The starting design is an 82-residue minibinder against the bacterial damage-inducible protein DinB.

Target sequence: MDDTLHHLFRYKAWANDQLLTALARLGDSSSITALAIKALSHTYVVDRIFAAHIRREAHGYASANLSEMPTLEDLSTDLRRSDQEYIDYVSTLDLDQLAERIDFAFTDGAQGRMSREEMLMHVVTHGAGHRGQVSAVMLLNSVPPARDGFTTYLHEAQASTRGRVAARA

Starting binder: SKFSDTIADADRDISIQALIEMVIAKLIKENPQYAKYDVLNFSPISPDSDLYKDTVKEVVKESGESEEYVIEAFEELKELSK

Folding the sequences together gives this model.
Amino acid sequence: MDDTLHHLFRYKAWANDQLLTALARLGDSSSITALAIKALSHTYVVDRIFAAHIRREAHGYASANLSEMPTLEDLSTDLRRSDQEYIDYVSTLDLDQLAERIDFAFTDGAQGRMSREEMLMHVVTHGAGHRGQVSAVMLLNSVPPARDGFTTYLHEAQASTRGRVAARA
Amino acid sequence: SKFSDTIADADRDISIQALIEMVIAKLIKENPQYAKYDVLNFSPISPDSDLYKDTVKEVVKESGESEEYVIEAFEELKELSK
């Protein structure tokens, strides 16, 4: 198992949880929350599509977006469950499985080919990008953004494994 | 588009909507005539208002997207905010 991939998916789960918690305090009716639900539900759909591809399984999504936006509560439940599933899955992979290249179809029918590791990195980086967009909107609207950052995660959530000095975010 | 089939199309839609929110926040903060607007609730911003028109103009300028696309994205964002 790749220790870095494992840490990255734990980071992803932690960062999503931080943002979802901050949005719950802000409330469902704000325009910031509306954008965040759209961005994070899109992230969730992409995560579920790629979860199927990395397992060589079918999925039922015709689009990279949901046709109707979920409530924040339902999105929070679904995204947290998806993040834990990815943590569990990544722990099962060896180097040969990570290097294995998979052919798949995008939702529009276009053909793709990526290694399992490349797909996993896409999932991590795509989610981080959308969290960054939401955080920027929060800042410009004078709403404190959620804590985020891989170095912050490593030094606060895993302080006991990082020596005597915890990261200060 | 109200419904996007690809990851790239969805990413583009979300990016433009984030830009709309950022431009509105900037315009309200910088222009006293817009102080009556709530930065957290965009749904009452009428397409006939100067704030709406200024927002669309600035987003078009900054993104290079068509006016029609920006207006569509703005209306969708307002609907999501209800």

The structures are predictions, and every binding outcome is computed from their interfaces rather than measured.

The binder lays its first helix across the target. Its I7 rests on target V46 and F50, D11 hydrogen-bonds to a cluster of target histidines, and I14 fits alongside. Farther along, binder E21, M22 and A25 cover a mostly nonpolar patch that includes target L35, V137 and L140. A binder loop meets target S31, and the third helix reaches target K38 and M69. Each step alters the incumbent, the best design so far.

## Step 1: D13F/Q17R/N41R

Binder Q17 lies against target K38 and hydrogen-bonds to it, while D13 and N41 only graze target K38 and S31, respectively. Predicted affinity decreases, and no reliable bound pose emerges. Removing an acid and adding an arginine near a lysine may create repulsion, though the three changes cannot be separated.

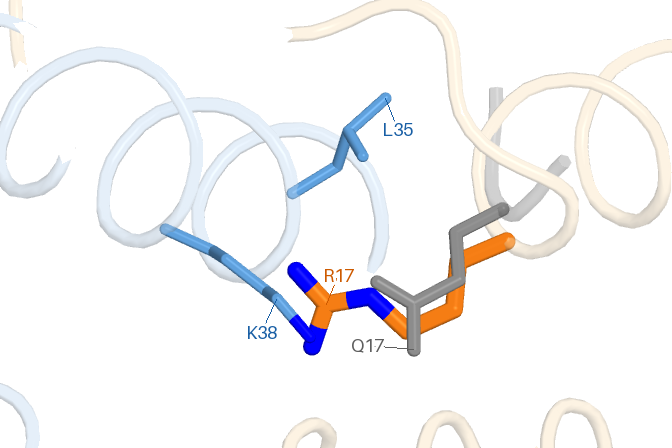
Q17R overlaid on the earlier pose near target L35 and K38, with the old side chain gray, the new one orange and target residues blue. Each close-up shows one of several predicted models, with close polar atoms joined by dashes; the text follows the consensus of the predictions, so the two can differ.

## Step 2: I14R/L40H

Binder I14 nestles among target K38, A39, H42 and H130. In the loop, L40 touches target I32 and bonds through its backbone to target S31. The variant is predicted to bind worse, and its placement is uncertain. Both changes put polar groups where hydrocarbon was packed, and arginine seems particularly awkward beside a lysine.

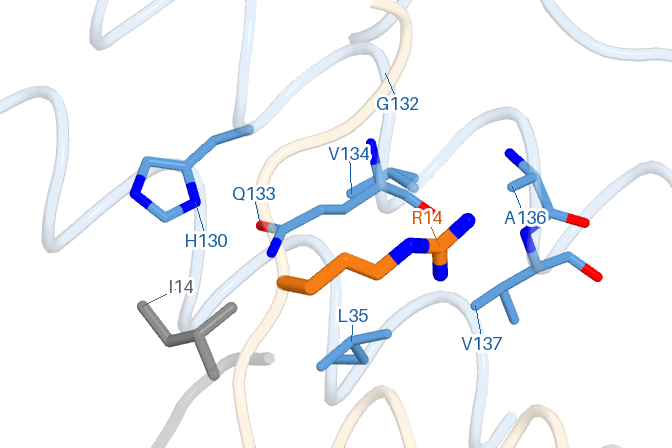
I14R overlaid on the earlier pose, with target L35, H130, Q133 and V137.

## Step 3: D5S/I7W/I14N

The backbone of binder D5 bonds to target T107, I7 sits on target V46 and F50, and I14 lies between target K38 and H130. Computed binding goes down, with no dependable pose to inspect. Tryptophan may be too bulky for its site, and asparagine is probably a poor substitute for isoleucine's nonpolar surface.

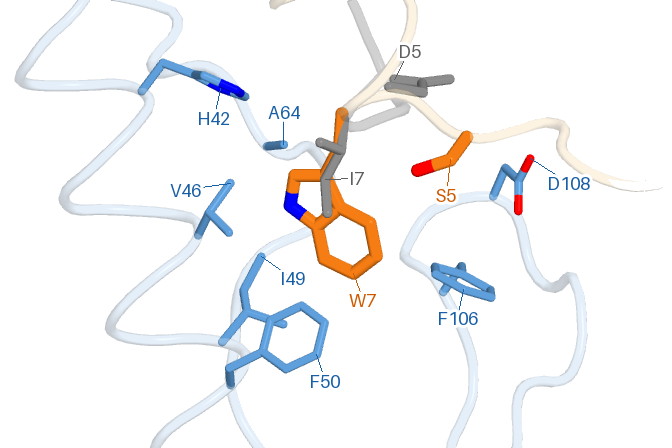
I7W and D5S with target H42, V46, F50 and D108.

## Step 4: D11L/Q17M/V39H

Binder D11 hydrogen-bonds to target H42, H126 and H130, Q17 bonds to target K38, and V39 brushes target N141. The combination is predicted to destabilize the complex and leaves the pose unresolved. Leucine's side chain cannot hydrogen-bond to the histidines, which makes D11L a plausible culprit, although it is not tested alone.

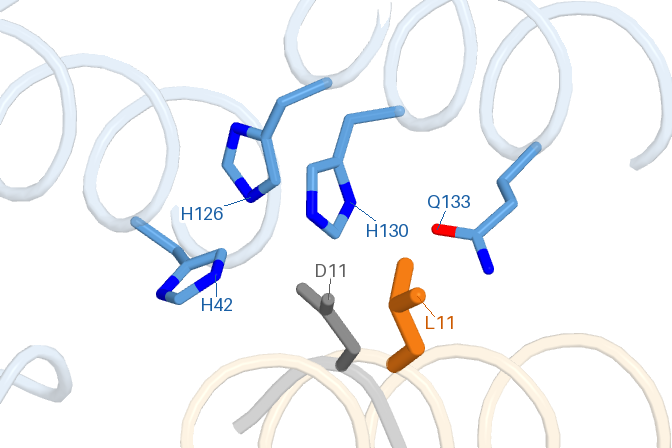
D11L among target H42, H126, H130 and Q133.

## Step 5: I7V/E21K/S81T

Binder I7 contacts target V46 and F50, E21 lies across target S31, L35 and V137, and S81 bonds to target S31. Predicted binding is reduced, and the binder cannot be placed reliably. Valine may fall short of its partners, while lysine keeps a charge on a largely nonpolar patch.

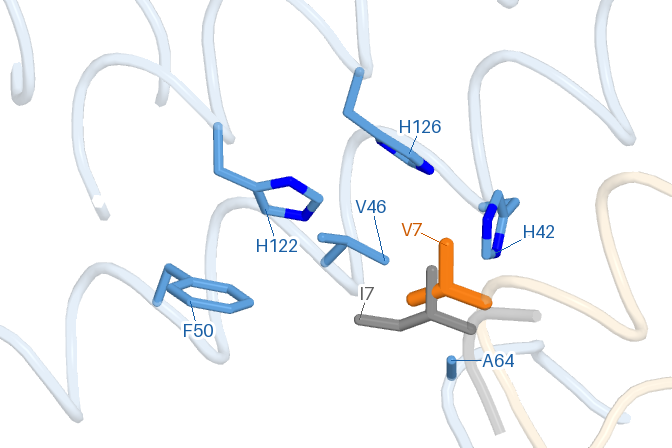
I7V with target H42, V46, F50 and H126.

## Step 6: A18V/M22A/D50E

Binder A18 scarcely reaches target L35 and V137, M22 covers target A136, V137 and L140, and D50 has no consistent partner on the target. Predicted binding is essentially unchanged, so the starting design stays. The new V18 fits against target L35, Q133 and V137, while A22 only skims target L140. Packing gained at one position may offset packing lost a helical turn away.

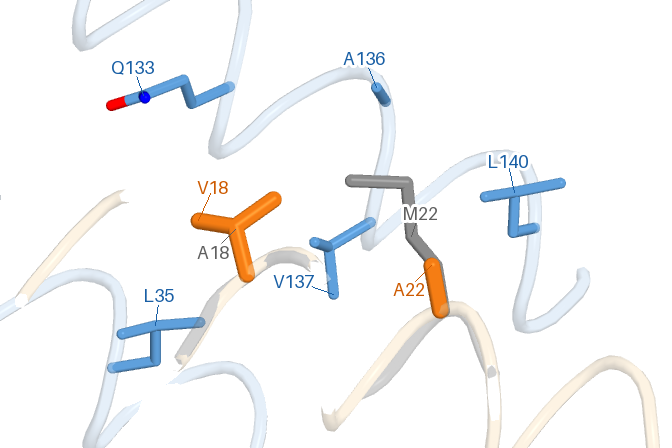
A18V and M22A facing target L35, Q133, A136, V137 and L140.

## Step 7: I7F/S15F/E21L

Binder I7 rests on target V46 and F50, S15 bonds to target Q133, and E21 touches target S31, L35 and V137. Computed binding goes down, and the predicted arrangement is unreliable. The two rings may crowd the helix face, and phenylalanine cannot replace serine's hydrogen bond. Any effect of E21L is hidden by its companions.

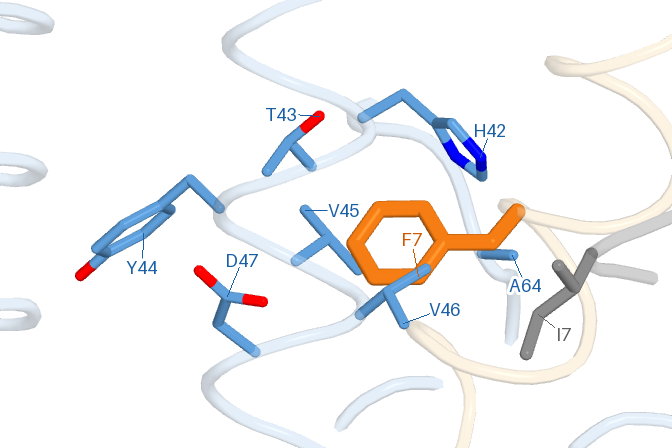
I7F overlaid on the earlier pose near target H42, V46 and A64.

## Step 8: F3M/L40R/E76I

Binder F3 makes no lasting contact, L40 meets target S31 and I32, and E76 forms a salt bridge with target K38. Predicted affinity decreases, without a trustworthy pose. Isoleucine cannot keep the salt bridge, and arginine brings charge next to target I32. Either could account for the drop.

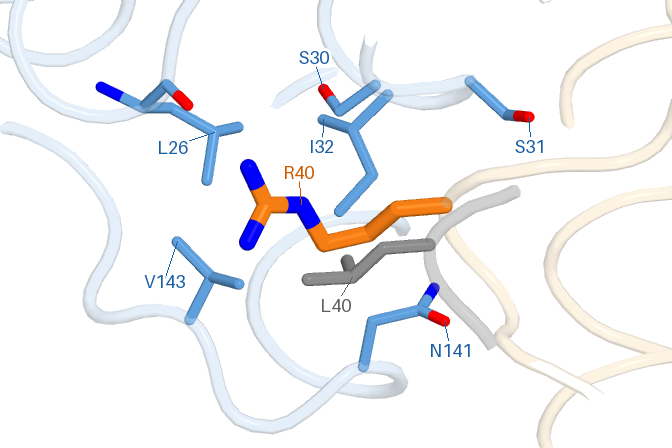
L40R overlaid on the earlier pose, with target S31, I32, N141 and V143.

## Step 9: D5K/E21M/V39G

Binder D5 bonds through its backbone to target T107, E21 spans target S31, L35 and V137, and V39 lightly touches target N141. Predicted affinity increases, and this variant becomes the incumbent.

M21 keeps glutamate's contacts and adds target I32, while G39 remains marginal. The K5 backbone gains bonds to target S63 and A64, and binder S4 now bonds to the backbone of target A62. A flexible, uncharged methionine probably suits the nonpolar patch better than glutamate, but the new bonds near the N-terminus may contribute too.

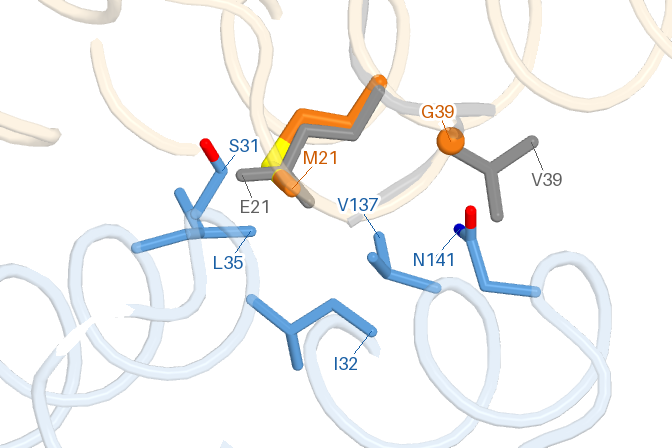
E21M and V39G with target S31, I32, L35, V137 and N141.

## Step 10: Q17Y/M22L

In the incumbent, Q17 bonds to target K38 and M22 rests on target V137 and L140. This pair is predicted to bind worse. L22 adds target A136, but Y17 leans on the lysine without a hydrogen bond. Binder E76 loses its salt bridge to that lysine, and binder S4 and F42 lose their bonds to target A62 and S31. Tyrosine may be disturbing the polar network around target K38.

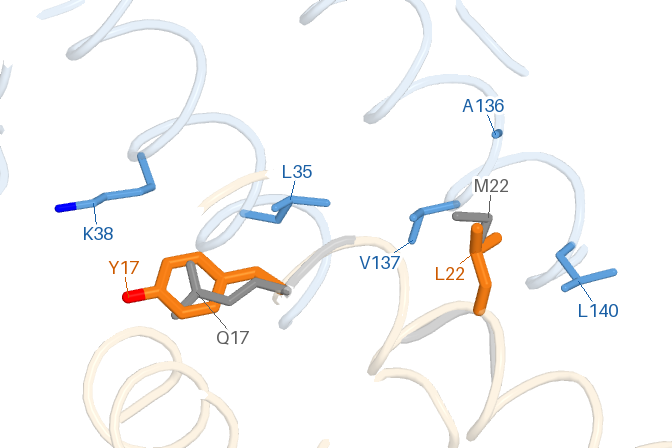
M22L and Q17Y with target L35, K38, A136, V137 and L140.

## Step 11: M22I/S81R

Binder M22 contacts target V137 and L140, and S81 sits against target S31 with a hydrogen bond. Predicted binding is reduced. I22 keeps methionine's partners, but binder A25 loses contact with target L140, and R81 leaves target S31 for the backbone of target S29. Arginine may be too long for serine's place, or isoleucine's branching may shift the helix.

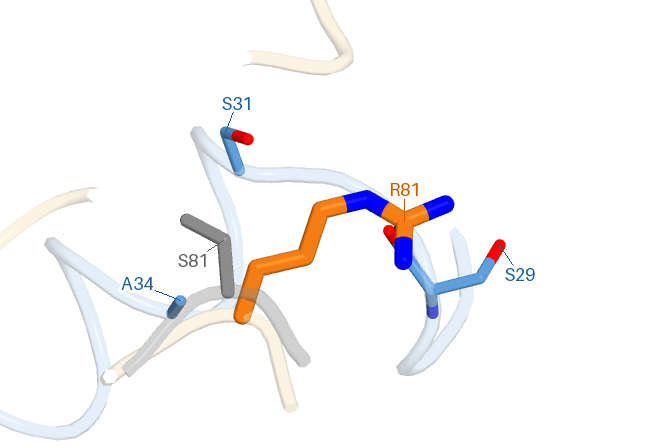
S81R near target S29, S31 and A34.

## Step 12: M22L/F42M/L80M

Binder M22 lies on target V137 and L140, F42 has packing and a backbone bond with target S31, and L80 touches target K38 and M69. Computed binding goes up, and all three changes carry forward.

L22 again adds target A136, M80 adds target A34, and M42 keeps only the backbone bond. Binder T6 and D11 gain packing against target S63 and H42, respectively, while S4 and K5 lose bonds to target A62, A64 and T107. Broader packing may outweigh those losses. Since M22L also appears in step 10, Q17Y looks the likelier problem there.

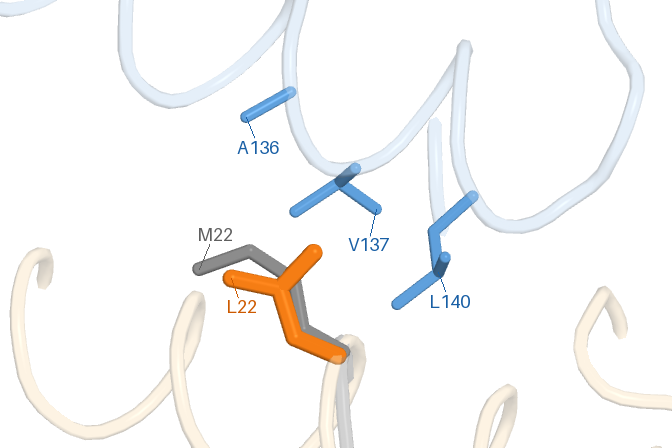
M22L facing target A136, V137 and L140.

## Step 13: M42I

Binder M42 holds target S31 only through a backbone hydrogen bond. The change is predicted to stabilize the complex and joins the incumbent. I42 retains the bond and restores packing against that serine. Here the credit belongs to a single change, perhaps because a compact, branched side chain settles into place more readily than flexible methionine.

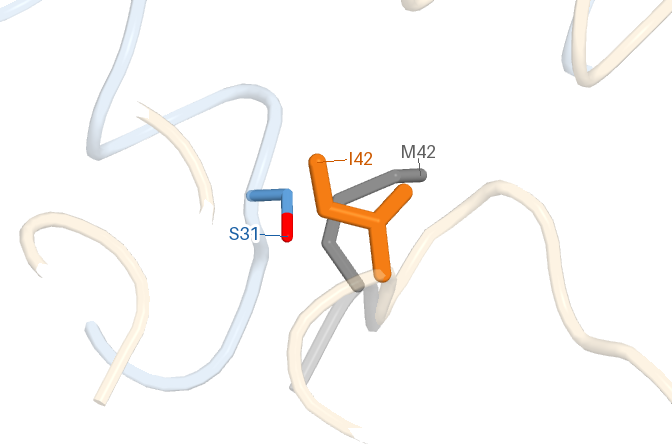
M42I beside target S31.

## Step 14: M21V/K26F/K29Y

Binder M21 spans target S31, I32, L35 and V137. Nearby, K26 grazes target L140 and K29 bonds to that leucine's backbone. Predicted affinity decreases sharply, and no credible pose remains. Valine is probably too short to cover methionine's patch, and replacing K29 may remove a useful bond as well.

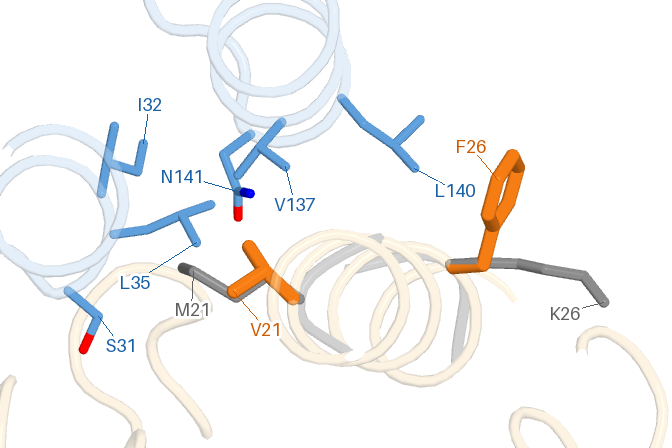
M21V and K26F overlaid on the earlier pose, with target I32, L35, V137 and L140.

## Step 15: F3G/M80L

Binder F3 only brushes target S63, while M80 contacts target A34, K38 and M69. Predicted binding is improved, giving a new incumbent. The restored L80 gives up target A34, and G3 stays peripheral, but binder S4 and K5 regain bonds to target A62 and T107. Glycine may free the N-terminal loop to make them, although the return to leucine could also matter.

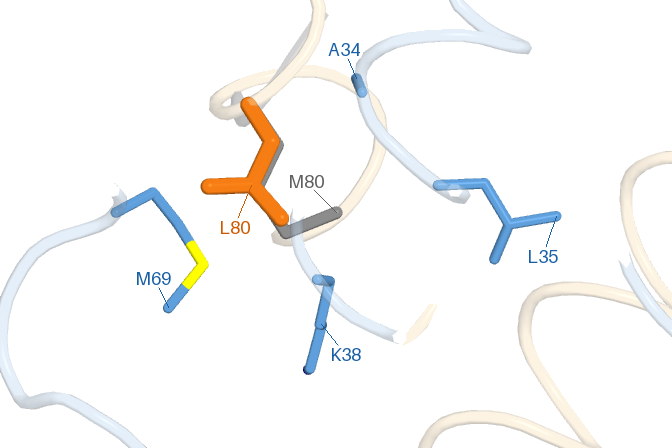
M80L with target A34, L35, K38 and M69.

## Step 16: S15T/M21H/G39Q

Binder S15 bonds to target Q133, M21 covers target S31, I32, L35 and V137, and G39 hardly meets target N141. The variant is predicted to bind far worse.

T15 keeps its bond, Q39 gains packing and a bond with target N141, and binder L40 adds a backbone bond to target S31. However, H21 loses target I32 and L35, L22 loses target A136, and binder A25 and K29 lose their hold on target L140. The added polar contacts apparently cannot repay poorer coverage of the nonpolar patch.

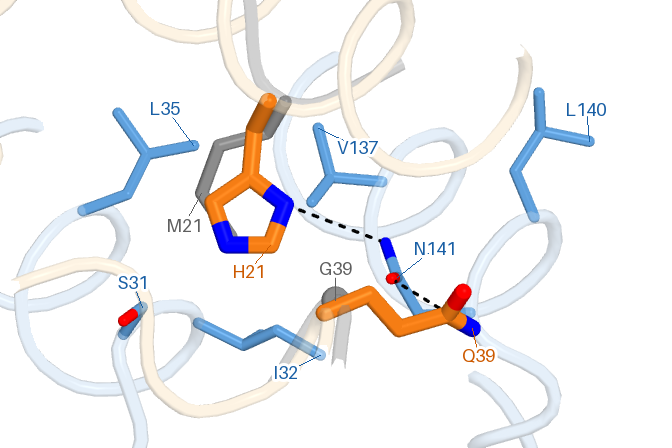
M21H and G39Q with target I32, L35, V137 and N141.

## Step 17: L22F

Binder L22 fits against target A136, V137 and L140. With this change alone, computed binding goes down. F22 keeps target A136 and L140 but loses target V137, and a new backbone bond from binder G3 to target S63 does not compensate. The rigid ring probably matches this surface less well than leucine does.

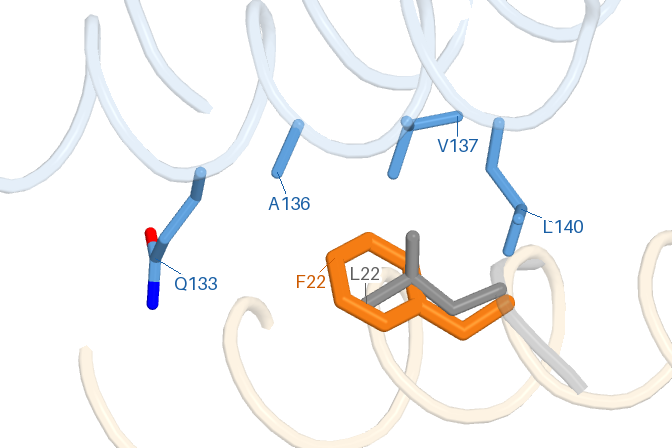
L22F near target Q133, A136, V137 and L140.

## The resulting design

The best design is the incumbent from step 15, which is predicted to bind far better than the start. It carries F3G/D5K/E21M/M22L/V39G/F42I.

Final binder: SKGSKTIADADRDISIQALIMLVIAKLIKENPQYAKYDGLNISPISPDSDLYKDTVKEVVKESGESEEYVIEAFEELKELSK

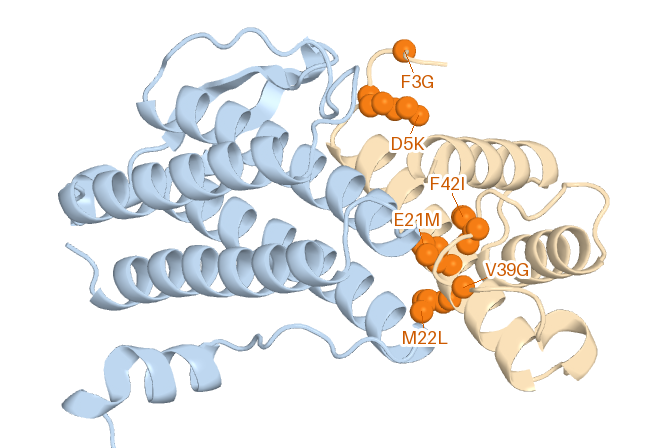
The whole final complex, with the target pale blue, the binder pale orange and side chains that differ from the start as orange spheres.

## What DinB wants from a binder

The predictions favor a first helix that matches the target's alternating nonpolar and polar sites. Binder I7 and I14 supply aliphatic packing, D11 offers a carboxylate to the target histidines, and S15 bonds to target Q133. Binder Q17 and E76 give target K38 a hydrogen-bond partner and an opposite charge. These positions are only varied in combination, so their individual importance is inferred.

Over target I32, L35, A136, V137 and L140, the favored binder residues are a long, flexible methionine at 21 and a leucine at 22. Around target S31, the predictions favor binder L40 and I42, which combine backbone bonds with nonpolar side chains, and a small serine at 81. An N-terminal loop able to hydrogen-bond to the target's loops also appears helpful.

The predictions argue against added positive charge near target K38, polar replacements at binder 14 and 40, and aromatic rings at binder 7 and 22. They also discourage a short or polar side chain at 21, and trading the polar groups at 11, 17 or 76 for hydrophobic bulk.